Shaping a nanobody against the competence regulator ComK

How does a binder cover greasy side chains when charged ones lie right beside them? Nonpolar groups favor burial, while charges give up water reluctantly unless a partner replaces it. That is the problem on this largely helical surface of the control of competence regulator ComK (YlbF/YmcA-like) from Bacillota, whose sequence here may be a single domain.

Target sequence: MGLFSKKKKEKIDFDAVFKEQYKSINQLMMQANDELDFVIKESLLKVVVEKYDELLMLIDQGAQFDKAHFQSLKESAVHQLESVHQINQDC

Starting nanobody: QVQLQESGGGLVQAGGSLRLSCAASGSNFSRYLMGWYRQAPGKQREFVAISLGSIIIYAGSVKGRFTISRDNAKNTVYLQMNSLEPEDTAVYYCNVSRRGTDYWGQGTQVTVSA

A model of the two together, with the target as the first chain:
Amino acid sequence: MGLFSKKKKEKIDFDAVFKEQYKSINQLMMQANDELDFVIKESLLKVVVEKYDELLMLIDQGAQFDKAHFQSLKESAVHQLESVHQINQDC
Amino acid sequence: QVQLQESGGGLVQAGGSLRLSCAASGSNFSRYLMGWYRQAPGKQREFVAISLGSIIIYAGSVKGRFTISRDNAKNTVYLQMNSLEPEDTAVYYCNVSRRGTDYWGQGTQVTVSA
């Protein structure tokens, strides 16, 4: 990428960043699964979905993980969020 | 075509503060890595800070002193630089990146006098 026109760019270890983000997602999912207040549960799941979007962007930046696999995991979290949202709306 | 414009550089005494801004023209950049790099005379360009959504990473030499933030509505990334030292003297470059394609600004000079 533009080798003669650019100064060297220090590489960021996107695999390491990905792994830390995925740990955070899993911790939030554990919190959401234990949460009895469905308004709080919905808020936790919203954060989970946002963090999955960031995880997919890390793959776009070069993290060496299967994008289709993690896209599927995000869609499962979105489905859970939609279910909880519907419960909160029906009250 | 992405165009980046840095501003906010200047001369400041050690211990002082500056705030850099980088406005990106074009489409929505909420899904892009945006950040700051710097290059001192005779040295290689080095990483300072990046932002990707809620993910923020700092170089060790600036952690605790510099703060990156972004305003996605304005396509603008900021670098608040506090407790400046002469070793922070460099040209500071804004970077926007997606899928291995990098866009760079022209740079803004920051000079920290003893």

Every structure here is computed, and every effect on binding is a judgment drawn from a model's rating of the interface, with nothing measured. Residues are numbered sequentially along each chain, without an antibody numbering scheme.

At the start, the binder's CDR1 residue L33 rests against target Q61, and framework F47 against target I12. In CDR2, L52 covers target M57 and L58, S54 hydrogen-bonds to target E54, and I55 meets target V17, Q21 and L58. In CDR3, R99 pairs with target D60. Each variant is built on the best design so far, the incumbent, and compared with it.

What does I55V, in CDR2, do? Result: the variant is far less likely to bind, by the model. Isoleucine reaches target V17, Q21 and L58, whereas with valine the nanobody cannot be placed reliably. Valine is only one carbon smaller, which suggests that the starting interface has little nonpolar contact to spare.

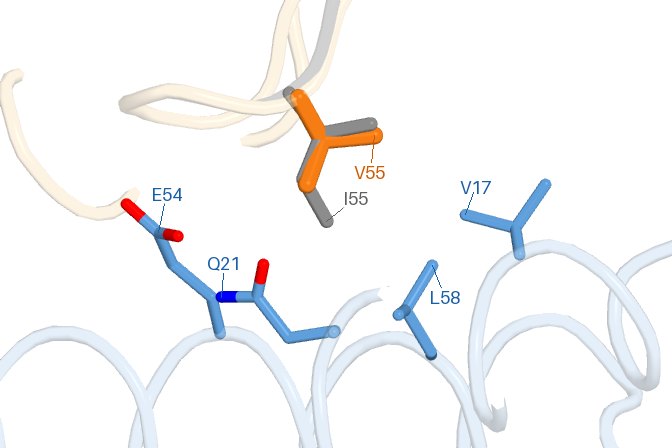
I55V beside target V17, Q21, E54 and L58, with the old side chain gray, the new one orange and target residues blue, as in all close-ups. In every panel, a dashed line is a polar contact in that particular model; the text counts only contacts that most of the models share.

How does R99L fare in CDR3? Result: it outperforms in silico and becomes the incumbent. Arginine forms a salt bridge with target D60 but also sits near the positive target K67. Leucine simply lies against D60, the pose shifts, and binder I55 gains contact with target E54. The new seating may matter more than the lost bridge.

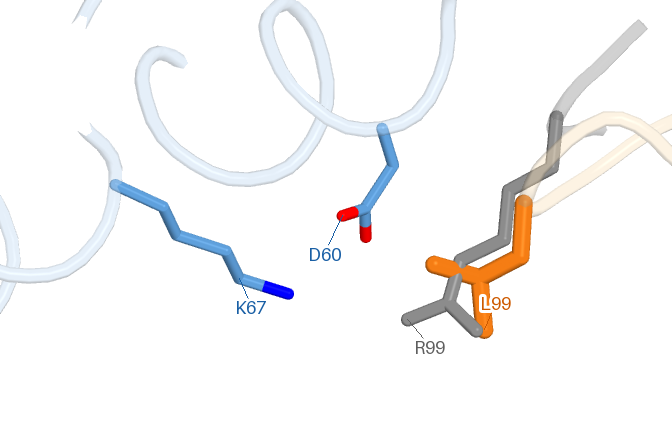
R99L with target D60 and K67.

What about L52N in CDR2 together with R98K in CDR3? Result: the pair is predicted to be severely damaging. Before, L52 covers target M57 and L58 and R98 bridges to target D60; afterward, no dependable pose emerges. A polar amide plausibly suits that greasy patch poorly, but the lysine could also be responsible.

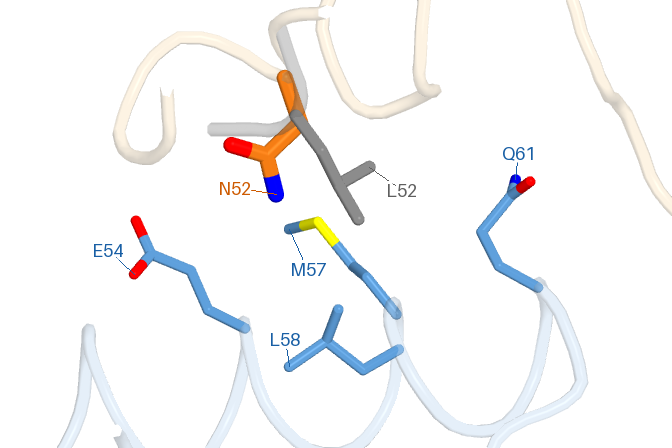
L52N, laid onto the earlier pose, with target E54, M57, L58 and Q61.

Next, what follows from I57L in CDR2 with N95E in CDR3? Result: this variant is superior by the score, and both substitutions carry forward. I57 leans on target V17, while leucine only brushes V17 and I12. N95 has no lasting partner, but glutamate forms a salt bridge with target K9, in a lysine-rich loop.

The binder's framework joins in: R45 lies against K9, and both R45 and F47 hydrogen-bond with target E10 through the backbone. Binder I55 lets go of V17. Engaging the loop looks like the source of the gain, although this variant cannot separate the two substitutions.

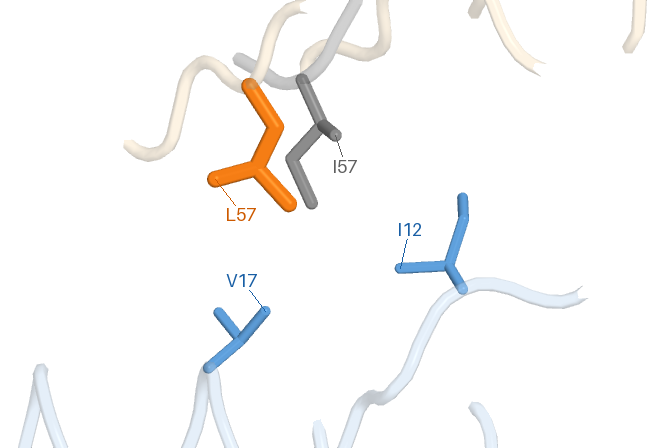
I57L with target I12 and V17.

Does the isomer swap L52I matter in CDR2? Result: it underperforms in silico. Leucine touches both target M57 and L58, but isoleucine keeps only M57, and binder R45 loses its contact with target K9. With size and greasiness unchanged, the position of the branch is the likely cause.

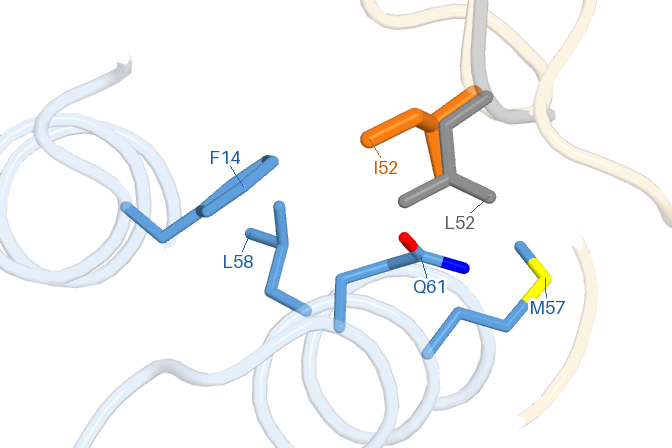
L52I among target F14, M57, L58 and Q61.

What happens with R31N in CDR1 and L57Y in CDR2? Result: the variant is far inferior by the score. In the incumbent, R31 pairs with target D53 and lies along M57, while L57 skims target I12 and V17. The variant has no trustworthy pose, so the lost charge, the added ring or both could be at fault.

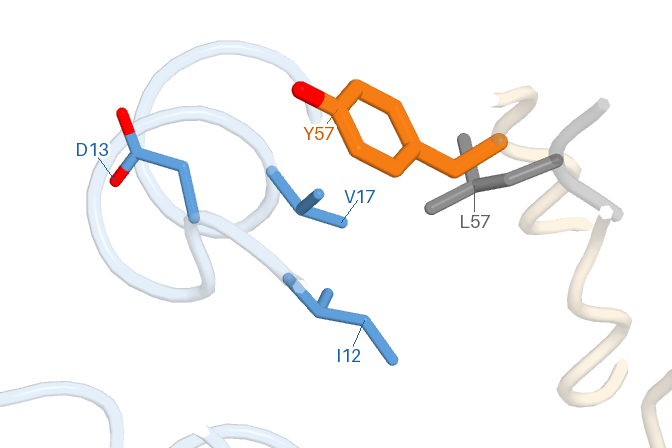
L57Y near target I12, D13 and V17.

How does CDR3 respond to R98S? Result: the design is less likely to bind, by the model. In this incumbent, arginine only grazes target D60 and Q61, and serine grazes Q61 alone. Binder I55 regains target V17, but L99 loses a backbone hydrogen bond with D60, and R45 releases target K9 and E10. Arginine may help position CDR3 even when its own contacts are light.

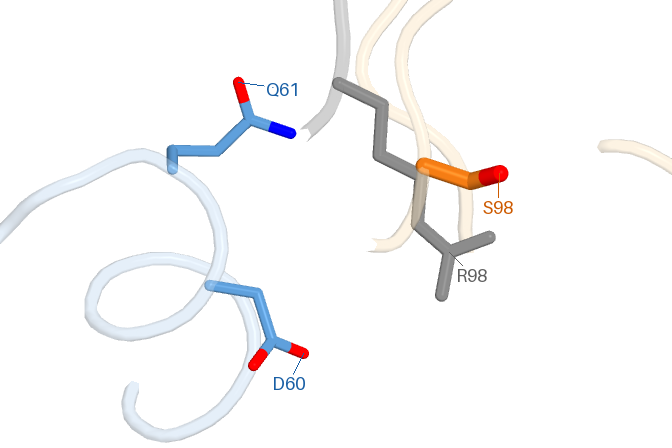
R98S with target D60 and Q61.

And L52Q in CDR2 combined with S97L in CDR3? Result: they are predicted to be highly damaging. L52 had covered target M57 and L58, and S97 had hydrogen-bonded to target Q61 through backbone and side chain. The model now finds no convincing arrangement. A polar group facing a greasy patch and a greasy group replacing a hydroxyl are both plausible causes.

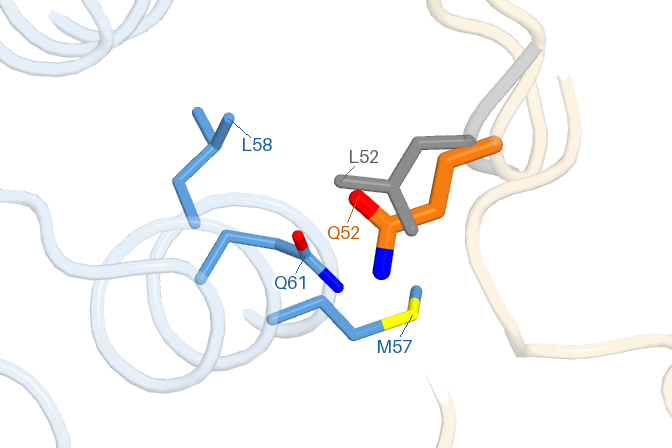
L52Q, laid onto the earlier pose, with target M57, L58 and Q61.

What does L33H bring to CDR1? Result: it underperforms by a wide margin in silico. Leucine contacts target F14 and Q61. Histidine adds a hydrogen bond to Q61 but leaves F14, and binder R45 and F47 lose their links to the target loop at K9 and E10, though I55 recovers target V17. The new hydrogen bond apparently cannot repay those losses.

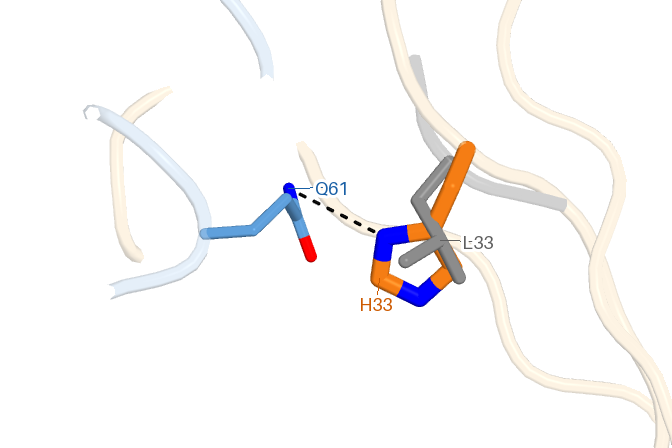
L33H with target Q61, the old binder laid onto the new pose.

What comes of S54T in CDR2 alongside S97E in CDR3? Result: binding is far less likely, by the model. The serines hydrogen-bond to target E54 and Q61 respectively, and once they are replaced the pose becomes uncertain. Both new side chains are larger, and glutamate brings negative charge toward an acidic helix, but neither can be blamed alone.

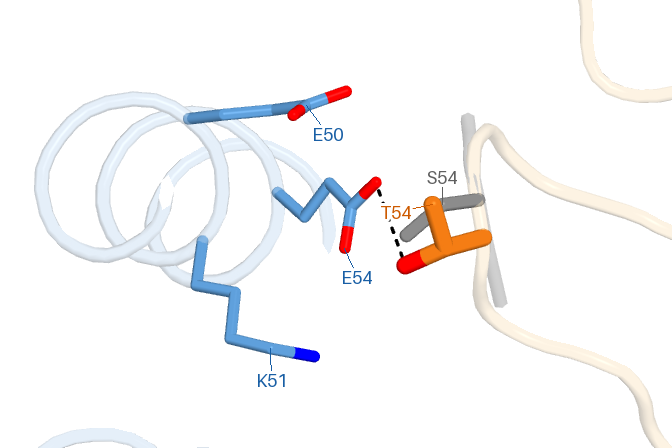
S54T near target E50, K51 and E54.

How does S97T behave on its own in CDR3? Result: it is markedly inferior by the score. Threonine keeps a hydroxyl, yet serine's hydrogen bonds to target Q61 give way to a faint touch. Binder R45 and F47 also lose their hold on the target loop. The extra methyl probably disturbs a close fit.

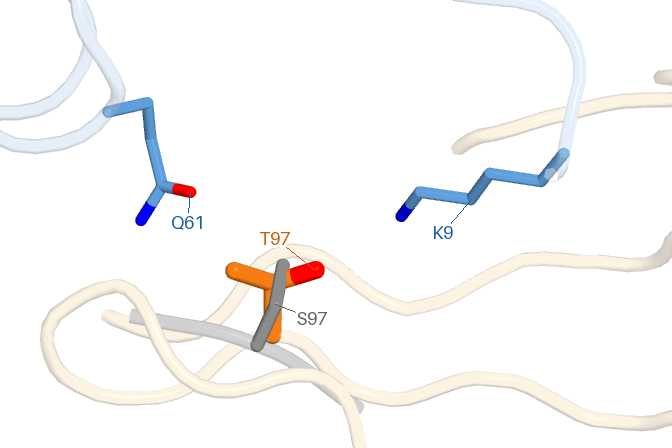
S97T with target K9 and Q61.

What is the effect of L33G in CDR1? Result: it is predicted to be strongly damaging. Glycine loses leucine's contact with target F14 and hardly reaches Q61. Binder L52 picks up Q61, but R45 releases target K9 and E10. Histidine and glycine both give up F14, which points to nonpolar contact there as leucine's job.

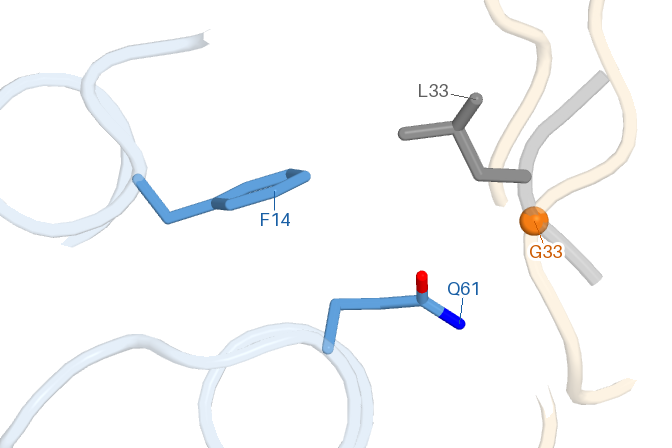
L33G with target F14 and Q61.

Where does S97H, in CDR3, lead? Result: the variant greatly underperforms in silico. Histidine keeps the backbone hydrogen bond to target Q61 and lies against F14 and Q61, but serine's side-chain bond is gone. Binder I55 regains target V17, while R45 and F47 lose the loop. As with threonine, added bulk here seems to unsettle distant parts of the interface.

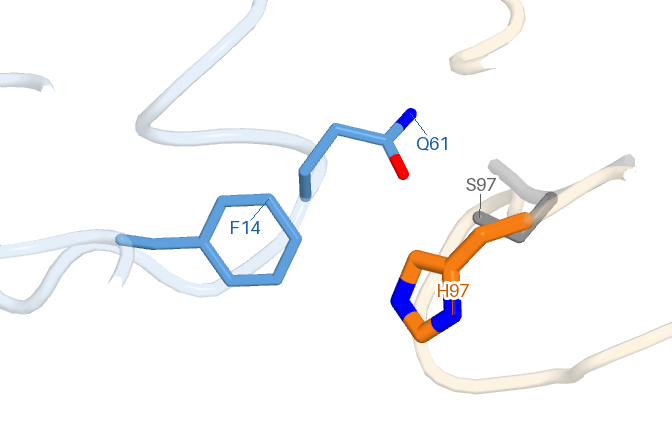
S97H with target F14 and Q61.

What about S54L in CDR2? Result: it is inferior by the score. The backbone hydrogen bond to target E54 survives, but the side-chain bond is replaced by plain contact. A carboxylate presumably prefers a hydroxyl to a hydrocarbon that shields it from water and donates nothing.

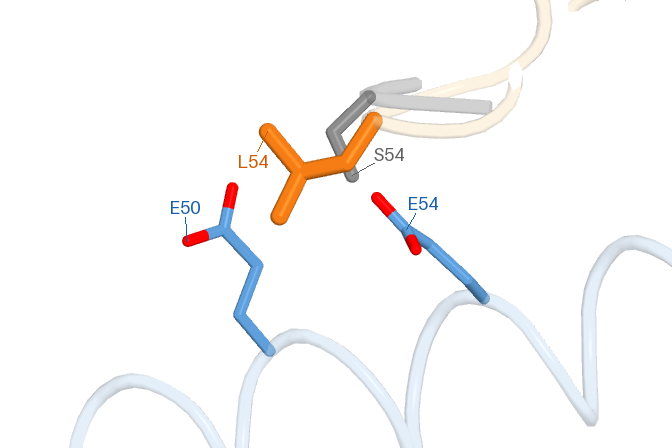
S54L with target E50 and E54.

How does E95Q play out in CDR3? Result: the variant is less likely to bind, by the model. Glutamine has nearly glutamate's shape without its charge. The salt bridge with target K9 disappears with no stable contact in its place, and so do the loop contacts of binder R45 and F47. This isolates position 95 and suggests that its charge holds the loop against the framework.

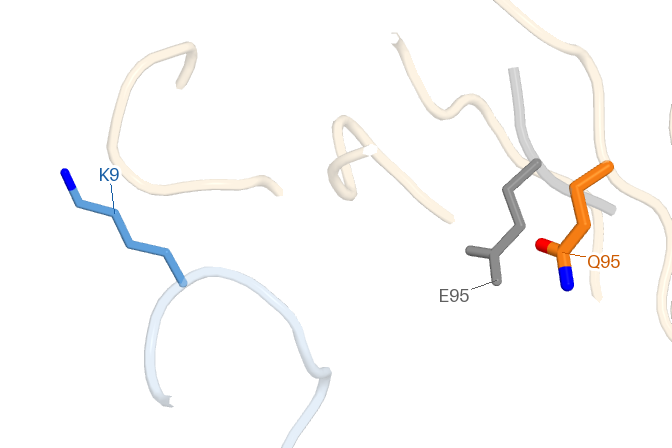
E95Q with target K9.

What does R31Y do in CDR1? Result: the predicted damage is large. Arginine bridges to target D53 and lies along M57, while tyrosine only skims M57. Binder R45 loses its contact with target K9, and F47 and S97 lose backbone bonds to target E10 and Q61. Long reach and a positive tip appear to suit this acidic spot.

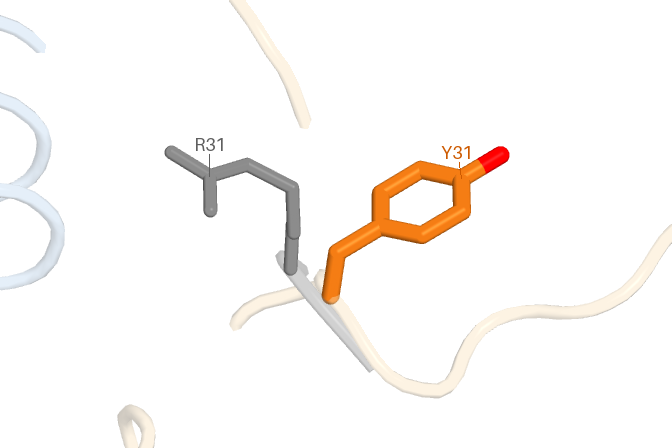
R31Y, with the old binder laid onto the new pose and no target residue close enough to draw.

What happens with L99K in CDR3? Result: it is predicted to be tolerated, with about the same standing, so leucine stays. Both residues lie against target D60 and share a backbone hydrogen bond with it. Lysine brings positive charge back near target K67 without evident cost, so charge repulsion alone is unlikely to explain the earlier gain from replacing arginine.

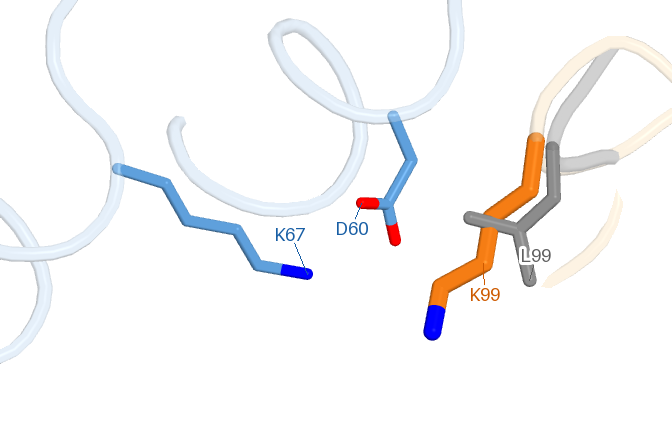
L99K with target D60 and K67.

Does D102E, in CDR3, make a difference? Result: it is predicted to be advantageous, and the variant becomes the incumbent. Aspartate and glutamate both form a salt bridge with target K9, so the contacts do not explain the gain. The extra methylene may let the charges meet more comfortably.

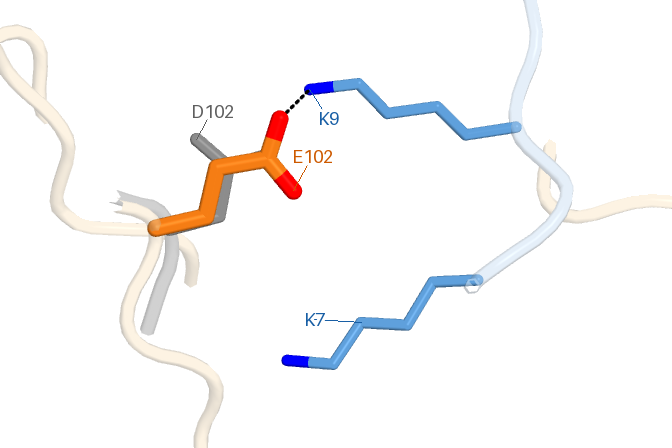
D102E with target K7 and K9.

What follows from L33K in CDR1 with L57A in CDR2? Result: the pair is far inferior by the score. L33 had contacted target F14 and Q61, and L57 had lightly touched target I12 and V17; the variant yields no credible pose. A charge beside F14 fits the earlier losses at position 33, but alanine may contribute.

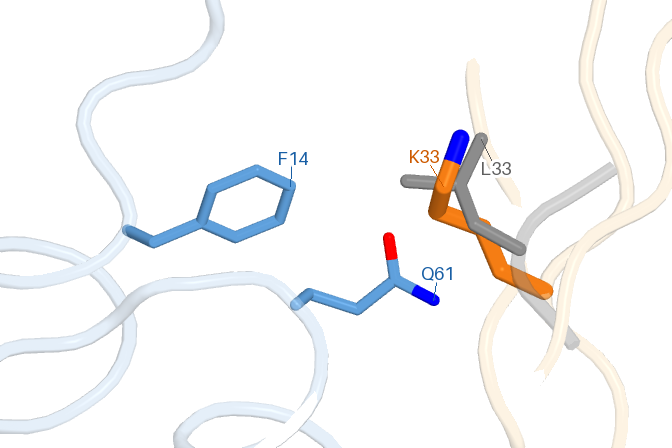
L33K with target F14 and Q61.

The best design overall carries I57L, N95E, R99L and D102E. It has a confidently modelled interface and is far more likely to bind than the start, by the model.

Final nanobody: QVQLQESGGGLVQAGGSLRLSCAASGSNFSRYLMGWYRQAPGKQREFVAISLGSIILYAGSVKGRFTISRDNAKNTVYLQMNSLEPEDTAVYYCEVSRLGTEYWGQGTQVTVSA

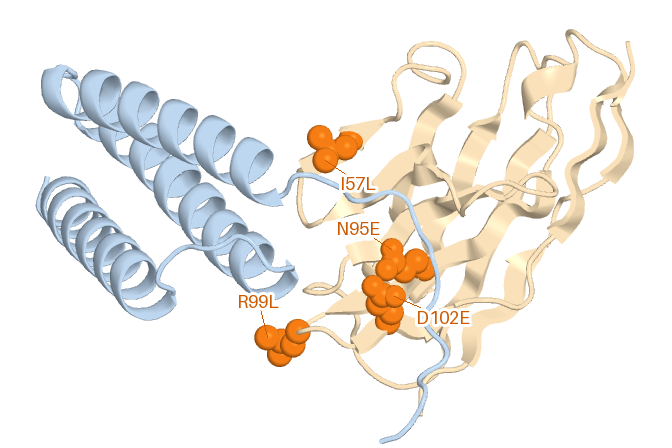
The final complex, with the target pale blue, the binder pale orange and the side chains that differ from the start as orange spheres.

So what does this target want? On its helices, the predictions favor well-fitted aliphatic side chains: binder L33 against target F14 and Q61, L52 against M57 and L58, and I55 against L58. Around them they favor arginines at binder positions 31 and 98, facing target D53 and D60, and small serines at 54 and 97, bonding to target E54 and Q61. Binder position 99 accepts leucine or lysine, with its backbone bonded to D60.

At the target's loop, the predictions favor glutamates at binder positions 95 and 102, both paired with K9. Framework Y37, R45 and W104 surround that lysine, R45 and F47 make backbone bonds along the loop, and F47 and I50 cover target I12.

The predictions argue against shrinking or reshaping the aliphatic anchors, enlarging the serines, replacing those arginines with neutral residues, or neutralizing E95. They also disfavor a new local contact, even a hydrogen bond, when it comes at the cost of the hold on the K9 loop.